The target is a DUF2247 family protein from Pseudomonas citronellolis, or possibly one domain of it. The binder is a nanobody directed at a mostly helical patch of its surface.

Target sequence: MVLDGGFCFSEAPWLGWGDIAYGLEHGFLSPVGVVEYAVEGLSAESPVEEYELACMTGDDASDVRECVGRLAASSAQDIEEAKKSWIFLIFLWVFNNKNKYRDPLGVLRSCMRILIIQSLLLL

Starting nanobody: EVQLVESGGGLVQAGESLRLSCAASGSVGSIKFMGWYRQPPGKQREGVAAILANGLTGYAESVKGRFAISKANAKNTVYLQMNSLRPEDTAVYYCKVISTRGSYWGQGTQVTVSS

In silico complex, binder last:
């Protein structure tokens, strides 16, 4: 399941680049979605690498991953906090779009399997 | 074929100024991004300044207030005015251009700042 970058930006403005890198790595964001996220967040305070990323096409998946890697390297990554953010975004996305799915709970179950296993089963 | 030609590097004393230029030639298309990066000796390349097609600019924290990026759209050229240079600004400086046709890097120009 791939979320829109604009949705991620509007609903989770606290995301750091480590969180974005996590979502890109696990398929919750596409390279195009990452570029959309960068475009939405661009400001005069943005580092040069955010300007660079916002101008990519997403056809350059390896370039997007490399640029995100440089952005993410400037901060410590907390994998468990990243998982919580993506759980929130996936729940919110399915809730806002439940009428587009025949089985919204089935979709959530599939996405949570990835996240719950990687969280060492927060059961 | 797109080529980026950097110029304006050199050896200067701390506190002096330099102005770098990078001109894009060939079928570059519509330019979306022009930026300057630097690679200090023994370190990774890092972003210095960027300018977008709409004129929005961004800077690395270490150069804010000392460096200014600008462009001449008619010439497909980006400039970096570097004032109050410090020895830690010593690096090879590269320009990068992103356009509708792709991404391009310059060959680099050496800037050396002695104390």
């Amino acid at each position: 399941m791939v979320l829109d970058g604009g949705f991620c930006f509007s609903e989770a403005p606290w995301l750091g680049w480590g969180d974005i890198a996590y979502g890109l790595e696990h398929g919750f964001l596409s390279p195009v979605g990452v570029v959309e996220y960068a475009v939405e967040g661009l400001s005069a305070e943005s580092p040069v690498e955010e300007y660079e990323l916002a101008c990519m096409t997403g056809d350059d998946a390896s370039d997007v991953r490399e640029c995100v890697g440089r952005l993410a390297a400037s901060s410590a990554q907390d994998i468990e906090e990243a998982k919580k953010s993506w759980i929130f975004l996936i729940f919110l996305w399915v809730f806002n779009n439940k009428n587009k799915y025949r089985d919204p709970l089935g979709v959530l179950r599939s996405c949570m399997r990835i996240l719950i296993i990687q969280s060492l089963l927060l059961l | 074929e797109v080529q980026l030609v950097e110029s304006g590097g050199g050896l200067v004393q701390a506190g002096e100024s330099l102005r770098l230029s990078c001109a894009a030639s060939g079928s570059v298309g519509s330019i979306k991004f022009m930026g300057w990066y630097r690679q200090p000796p023994g370190k990774q390349r890092e972003g210095v300044a960027a300018i977008l097609a709409n004129g929005l600019t961004g800077y690395a924290e270490s150069v804010k207030g000392r460096f200014a990026i600008s462009k001449a759209n008619a010439k497909n050229t980006v400039y970096l005015q570097m004032n109050s240079l410090r020895p830690e600004d010593t690096a090879v400086y590269y320009c990068k251009v992103i356009s509708t046709r792709g991404s391009y890097w310059g060959q680099g120009t050496q800037v050396t700042v002695s104390s």

The target's site comprises Val48, Glu49, Tyr51, Glu52, Cys55, Asp63, Glu66, Arg70 and Ala73 in helices, and Met56 and Thr57 in a loop. Numbering is sequential along each chain and follows no antibody scheme. All structures and binding effects here come from computation rather than measurement.

## Trial 1: L52H

Binder Leu52, in CDR2, rests against target Tyr51. Predicted effect on affinity, L52H: strongly detrimental. The variant has no reliable binding pose, and the starting design remains the current lead. A polar imidazole probably covers the tyrosine ring less well than leucine does.

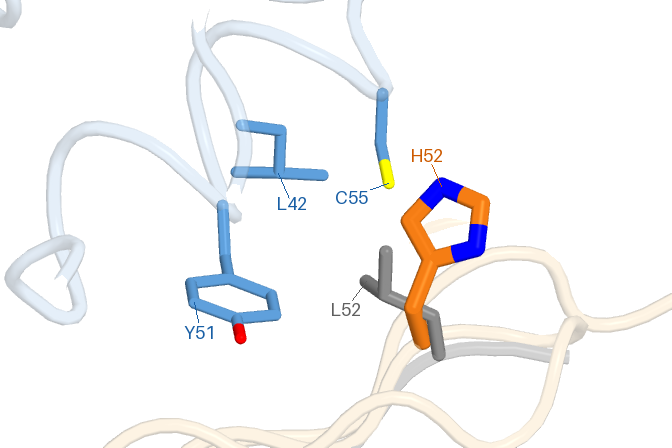
L52H beside target Leu42, Tyr51 and Cys55, with the old side chain gray, the new one orange and target residues blue. Each close-up shows one of several predicted models, with close polar atoms joined by dashes; a bond that most other predictions lack is treated as absent in the text.

## Trial 2: S30G and N54S

Neither Ser30 in CDR1 nor Asn54 in CDR2 touches the target consistently. If S30G and N54S go ahead, the current lead is expected to be roughly matched as a binder. The new residues also make no lasting contact, and neither is kept.

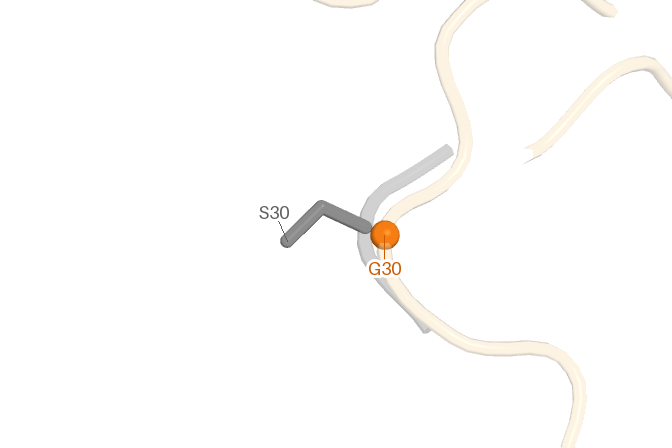
S30G, with no target residue near enough to draw.

## Trial 3: A53S

Ala53 in CDR2 has no stable partner on the target. Here A53S keeps predicted binding about steady. The added hydroxyl finds no partner either, and alanine stays.

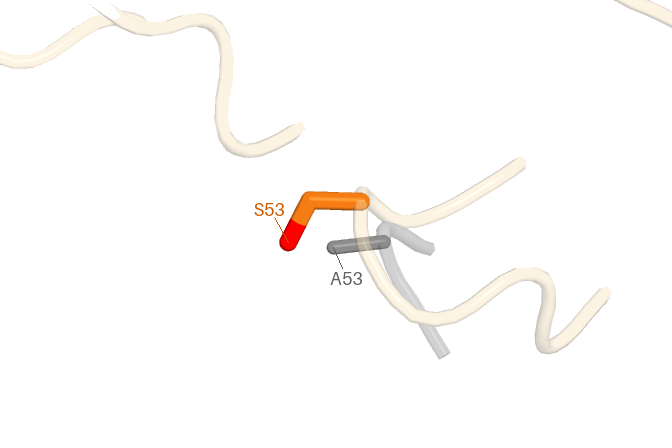
A53S, with no target residue within drawing range.

## Trial 4: F33I

Phe33 in CDR1 lies across target Tyr51, Glu52 and Cys55. The modelled effect of F33I on affinity is severely detrimental. No dependable pose emerges, and the substitution is dropped. A shorter, β-branched side chain probably cannot replace the ring's broad face.

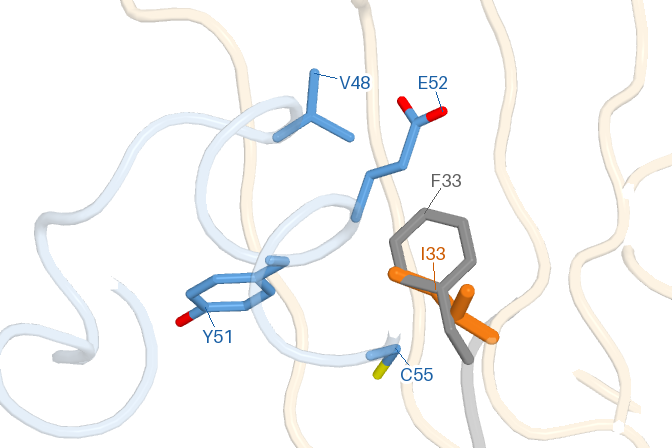
F33I among target Val48, Tyr51, Glu52 and Cys55.

## Trial 5: F33L

Leucine now replaces the same Phe33 ring over target Tyr51, Glu52 and Cys55. If F33L goes ahead, the current lead is predicted to be by far the better binder. The variant cannot be placed reliably, so Phe33 stays. Hydrophobicity alone seems insufficient here.

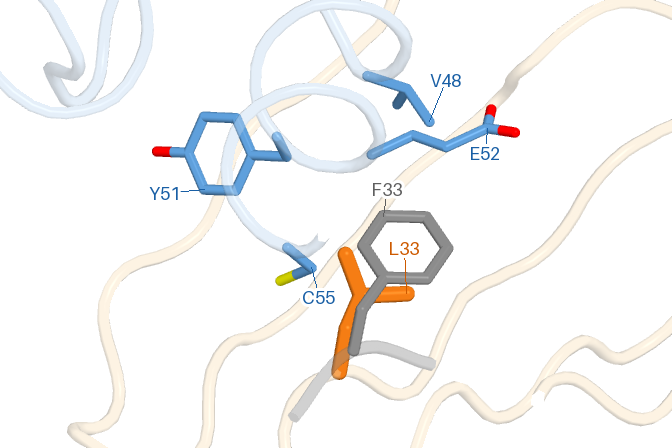
F33L among target Val48, Tyr51, Glu52 and Cys55.

## Trial 6: G58P and K96R

Gly58 in CDR2 grazes target Val48 and Tyr51, while Lys96 in CDR3 lies against target Glu52 and forms a salt bridge with it. Here G58P with K96R sharply lowers predicted binding. The pose is uncertain and the pair is discarded. Arginine keeps the charge but changes its geometry, and proline restricts the backbone; this trial cannot separate the two.

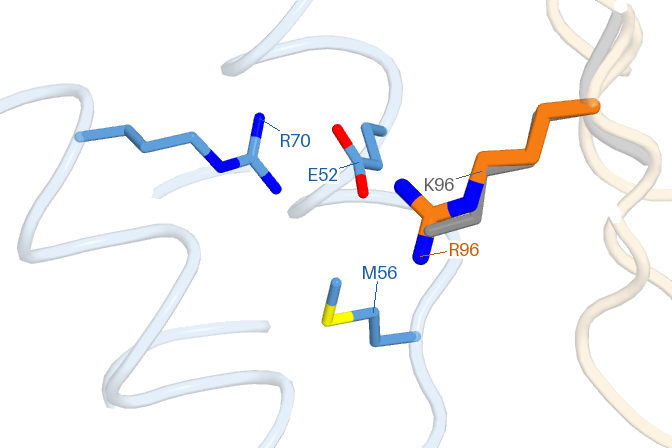
K96R laid onto the earlier design's pose, near target Glu52, Met56 and Arg70.

## Trial 7: F33Q and A50V

Binder Phe33 covers target Tyr51, Glu52 and Cys55, and Ala50 in CDR2 meets target Val48 and Tyr51. Expected effect on affinity, F33Q with A50V: strongly detrimental. No convincing complex forms in the model, and neither is kept. Losing the ring, crowding from valine, or both could be responsible.

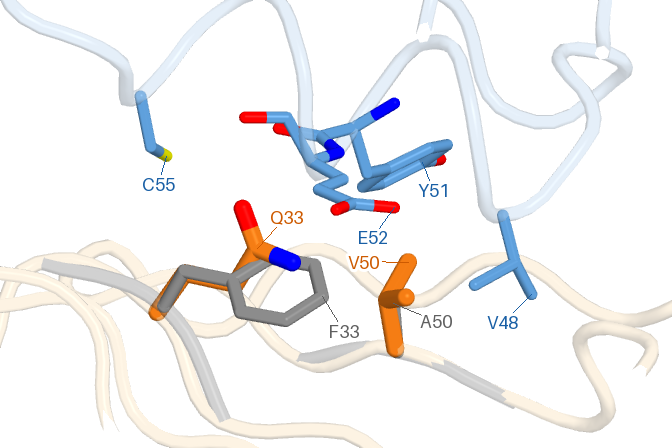
F33Q and A50V laid onto the earlier design's pose, near target Val48, Tyr51, Glu52 and Cys55.

## Trial 8: G58Y and K96R

Binder Gly58 brushes target Val48 and Tyr51, and binder Lys96 pairs with target Glu52. If G58Y and K96R go ahead, the current lead is expected to remain much the better binder. The variant lacks a trustworthy pose and is set aside. Suspicion falls on K96R, shared with trial 6, though tyrosine's bulk may also interfere.

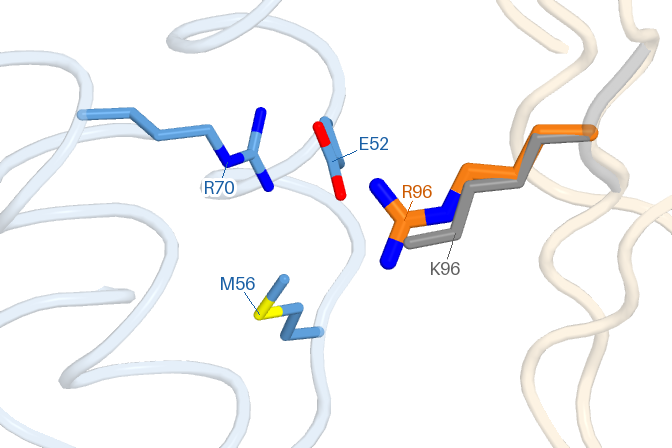
K96R superposed on the earlier design's pose, beside target Glu52, Met56 and Arg70.

## Trial 9: F33Y and L56F

Binder Phe33 contacts target Tyr51, Glu52 and Cys55, and Leu56 in CDR2 leans on the same tyrosine. Here F33Y with L56F raises predicted binding, and the variant becomes the current lead.

Both new rings keep their predecessors' partners. Elsewhere, CDR3 engages more of the site: binder Lys96 gains a salt bridge and Ser103 a hydrogen bond to target Asp63, and binder Ile98 reaches target Met56. Binder Lys32 stops packing against target Cys55, and binder Ala50 loses target Val48 and Tyr51. The larger side chains may seat the nanobody a little differently, but neither can be credited alone.

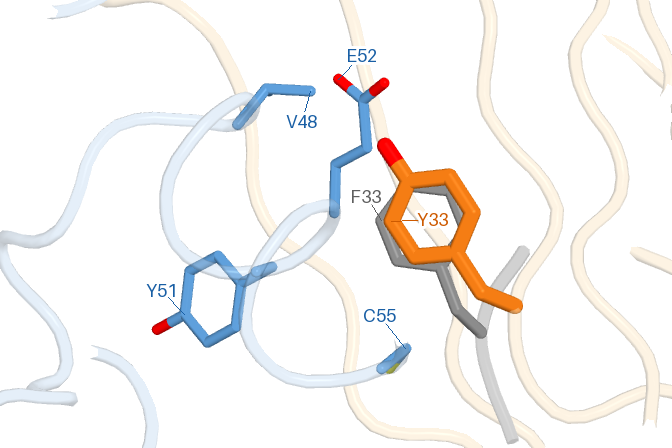
F33Y among target Val48, Tyr51, Glu52 and Cys55.

## Trial 10: Y33W and Y59W

Binder Tyr33 spans target Tyr51, Glu52 and Cys55, whereas Tyr59 in CDR2 only skims target Val48. The computed effect of Y33W with Y59W on affinity is heavily detrimental. The pose is unresolved and both are dropped. An indole may be too large for position 33, although Y59W could contribute.

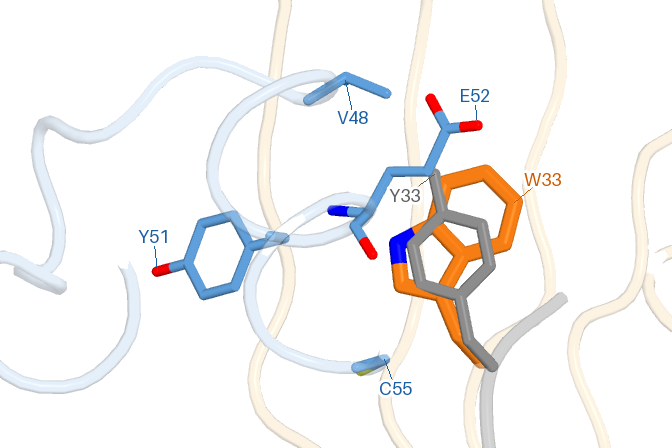
Y33W among target Val48, Tyr51, Glu52 and Cys55.

## Trial 11: G58Y and K96S

Binder Gly58 lightly touches target Val48. Binder Lys96 now bridges target Glu52 and Asp63, close to the like charge of target Arg70. If G58Y and K96S go ahead, the current lead is predicted to bind far better than the variant, so it stays. No reliable pose is found. Serine cannot form either salt bridge, a plausible cost, but G58Y may share the blame.

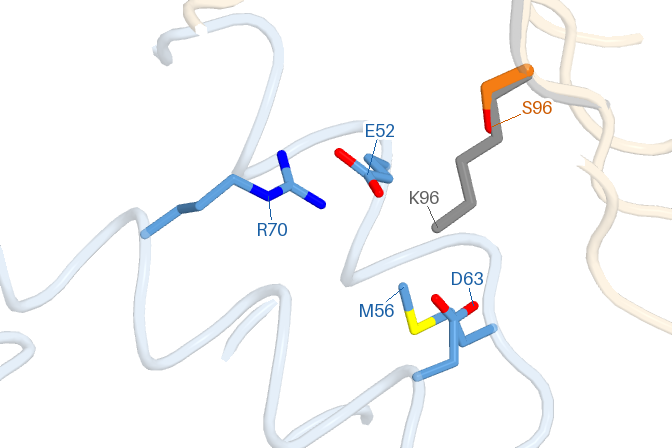
K96S laid onto the earlier design's pose, near target Glu52, Met56, Asp63 and Arg70.

## Trial 12: Y33W and Y59K

Binder Tyr33 sits on target Tyr51, Glu52 and Cys55, with binder Tyr59 at the edge of target Val48. Here Y33W with Y59K greatly lowers modelled binding. The variant has no clear placement and is not kept. A similar loss with a different residue at 59 points toward Trp33, without excluding a need for Tyr59.

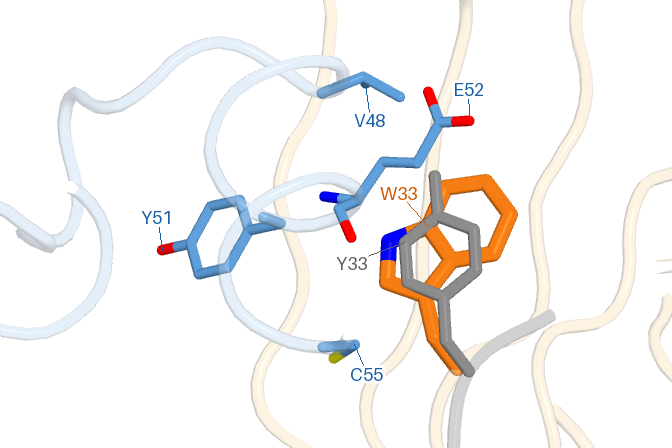
Y33W beside target Val48, Tyr51, Glu52 and Cys55.

## Trial 13: Y33L and F56Q

Binder Tyr33 and Phe56 both press on target Tyr51, and Tyr33 also meets target Glu52 and Cys55. Predicted effect on affinity, Y33L with F56Q: strongly detrimental. The current lead stands.

Both new residues still touch target Tyr51, and Leu33 keeps Cys55 but loses Glu52. Some starting contacts return: binder Lys32 against target Cys55, binder Ala50 against target Val48, and a hydrogen bond from the backbone of binder Thr57 to target Tyr51. Binder Lys96 leaves target Asp63 and Arg70, and binder Ile98 leaves target Met56. This partial reversal of trial 9 suggests that one or both rings help position CDR3.

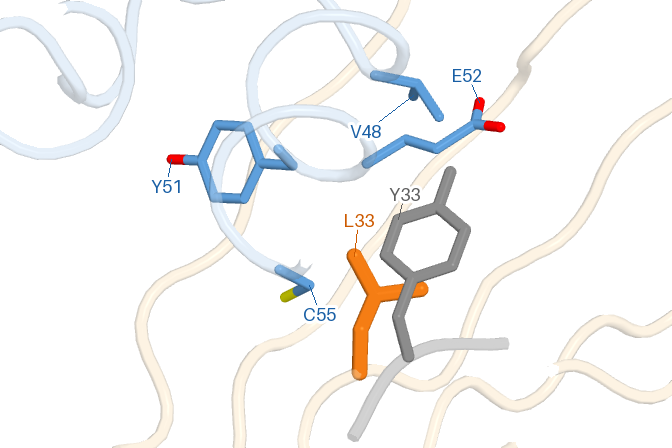
Y33L among target Val48, Tyr51, Glu52 and Cys55.

## Trial 14: F56Y and K96S

Binder Phe56 rests on target Tyr51, and binder Lys96 pairs with target Glu52 and Asp63. If F56Y and K96S go ahead, the current lead is expected to be much the stronger binder. No credible pose results, and the pair is dropped. As in trial 11, the lost charge is a likely cause, though K96S is not isolated.

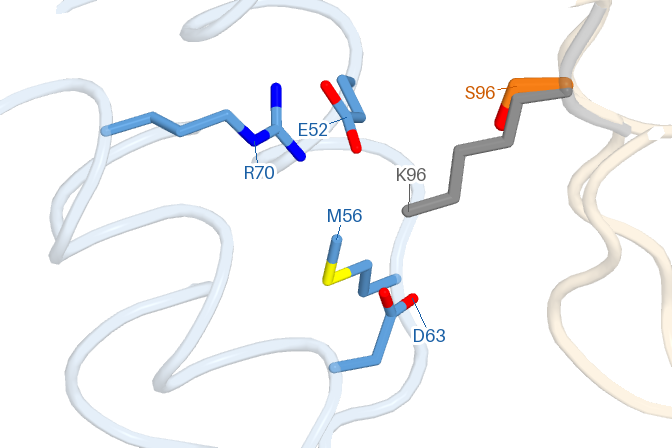
K96S superposed on the earlier design's pose, beside target Glu52, Met56, Asp63 and Arg70.

## Trial 15: K32V

Lys32 in CDR1 donates a hydrogen bond to the backbone of target Cys55. Here K32V leaves predicted binding about level and is not carried forward. Valine only grazes Cys55, while binder Trp105 gains contact with target Arg70. Either the hydrogen bond is worth little or the new contact may offset its loss.

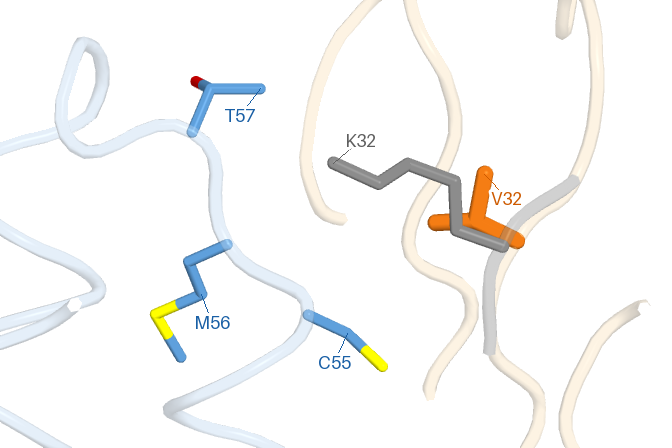
K32V near target Cys55, Met56 and Thr57.

## Trial 16: G58P

Binder Gly58 makes only glancing contact with target Val48. Predicted effect on affinity, G58P: beneficial. The variant becomes the current lead.

Pro58 settles against target Tyr51, and framework Gln44 now lies against target Arg70 and hydrogen-bonds to its backbone. Proline probably adds nonpolar surface and may stiffen CDR2. This further implicates K96R in trial 6, although that variant lacks Tyr33 and Phe56.

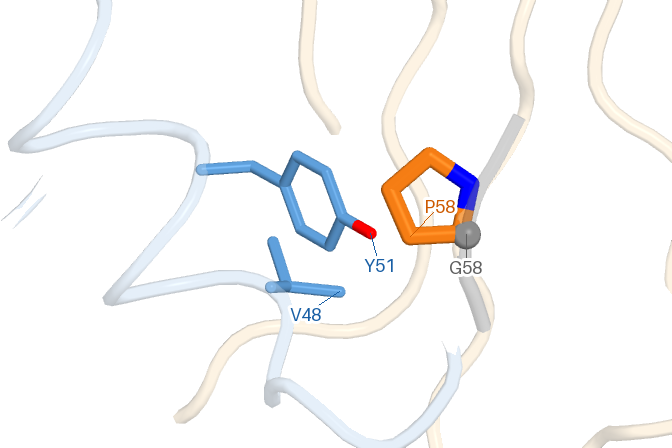
G58P beside target Val48 and Tyr51.

## The resulting design

The best design overall carries F33Y, L56F and G58P. It is predicted to bind far better than the starting nanobody, and its interface is modelled with confidence.

Final sequence: EVQLVESGGGLVQAGESLRLSCAASGSVGSIKYMGWYRQPPGKQREGVAAILANGFTPYAESVKGRFAISKANAKNTVYLQMNSLRPEDTAVYYCKVISTRGSYWGQGTQVTVSS

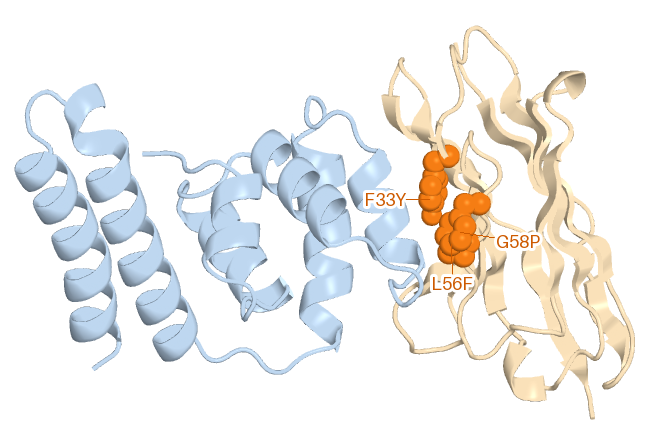
The whole final complex, with the target pale blue, the binder pale orange and side chains that differ from the start as orange spheres.

## What the target wants

The predictions favor aromatic and nonpolar cover over target Tyr51 and Cys55, supplied by binder Tyr33, Leu52, Phe56 and Pro58. Position 33 does best with a six-membered aromatic ring. Leucine or isoleucine there, or histidine at 52, each sharply weakens predicted binding. Glutamine or tryptophan at 33 and tyrosine at 58 also look worth avoiding, though they appear only in paired substitutions.

They also favor lysine at binder position 96, bridging target Glu52 and Asp63; every variant with arginine or serine there fares far worse, always alongside another substitution. Binder Ile98 and Ser103 and framework Tyr37, Gln44 and Gly47 add supporting contacts, but their alternatives are untested. Binder positions 30, 32, 53 and 54 tolerate the substitutions tried without predicted gain, so the priorities are close packing around target Tyr51 and a lysine facing the acidic pair.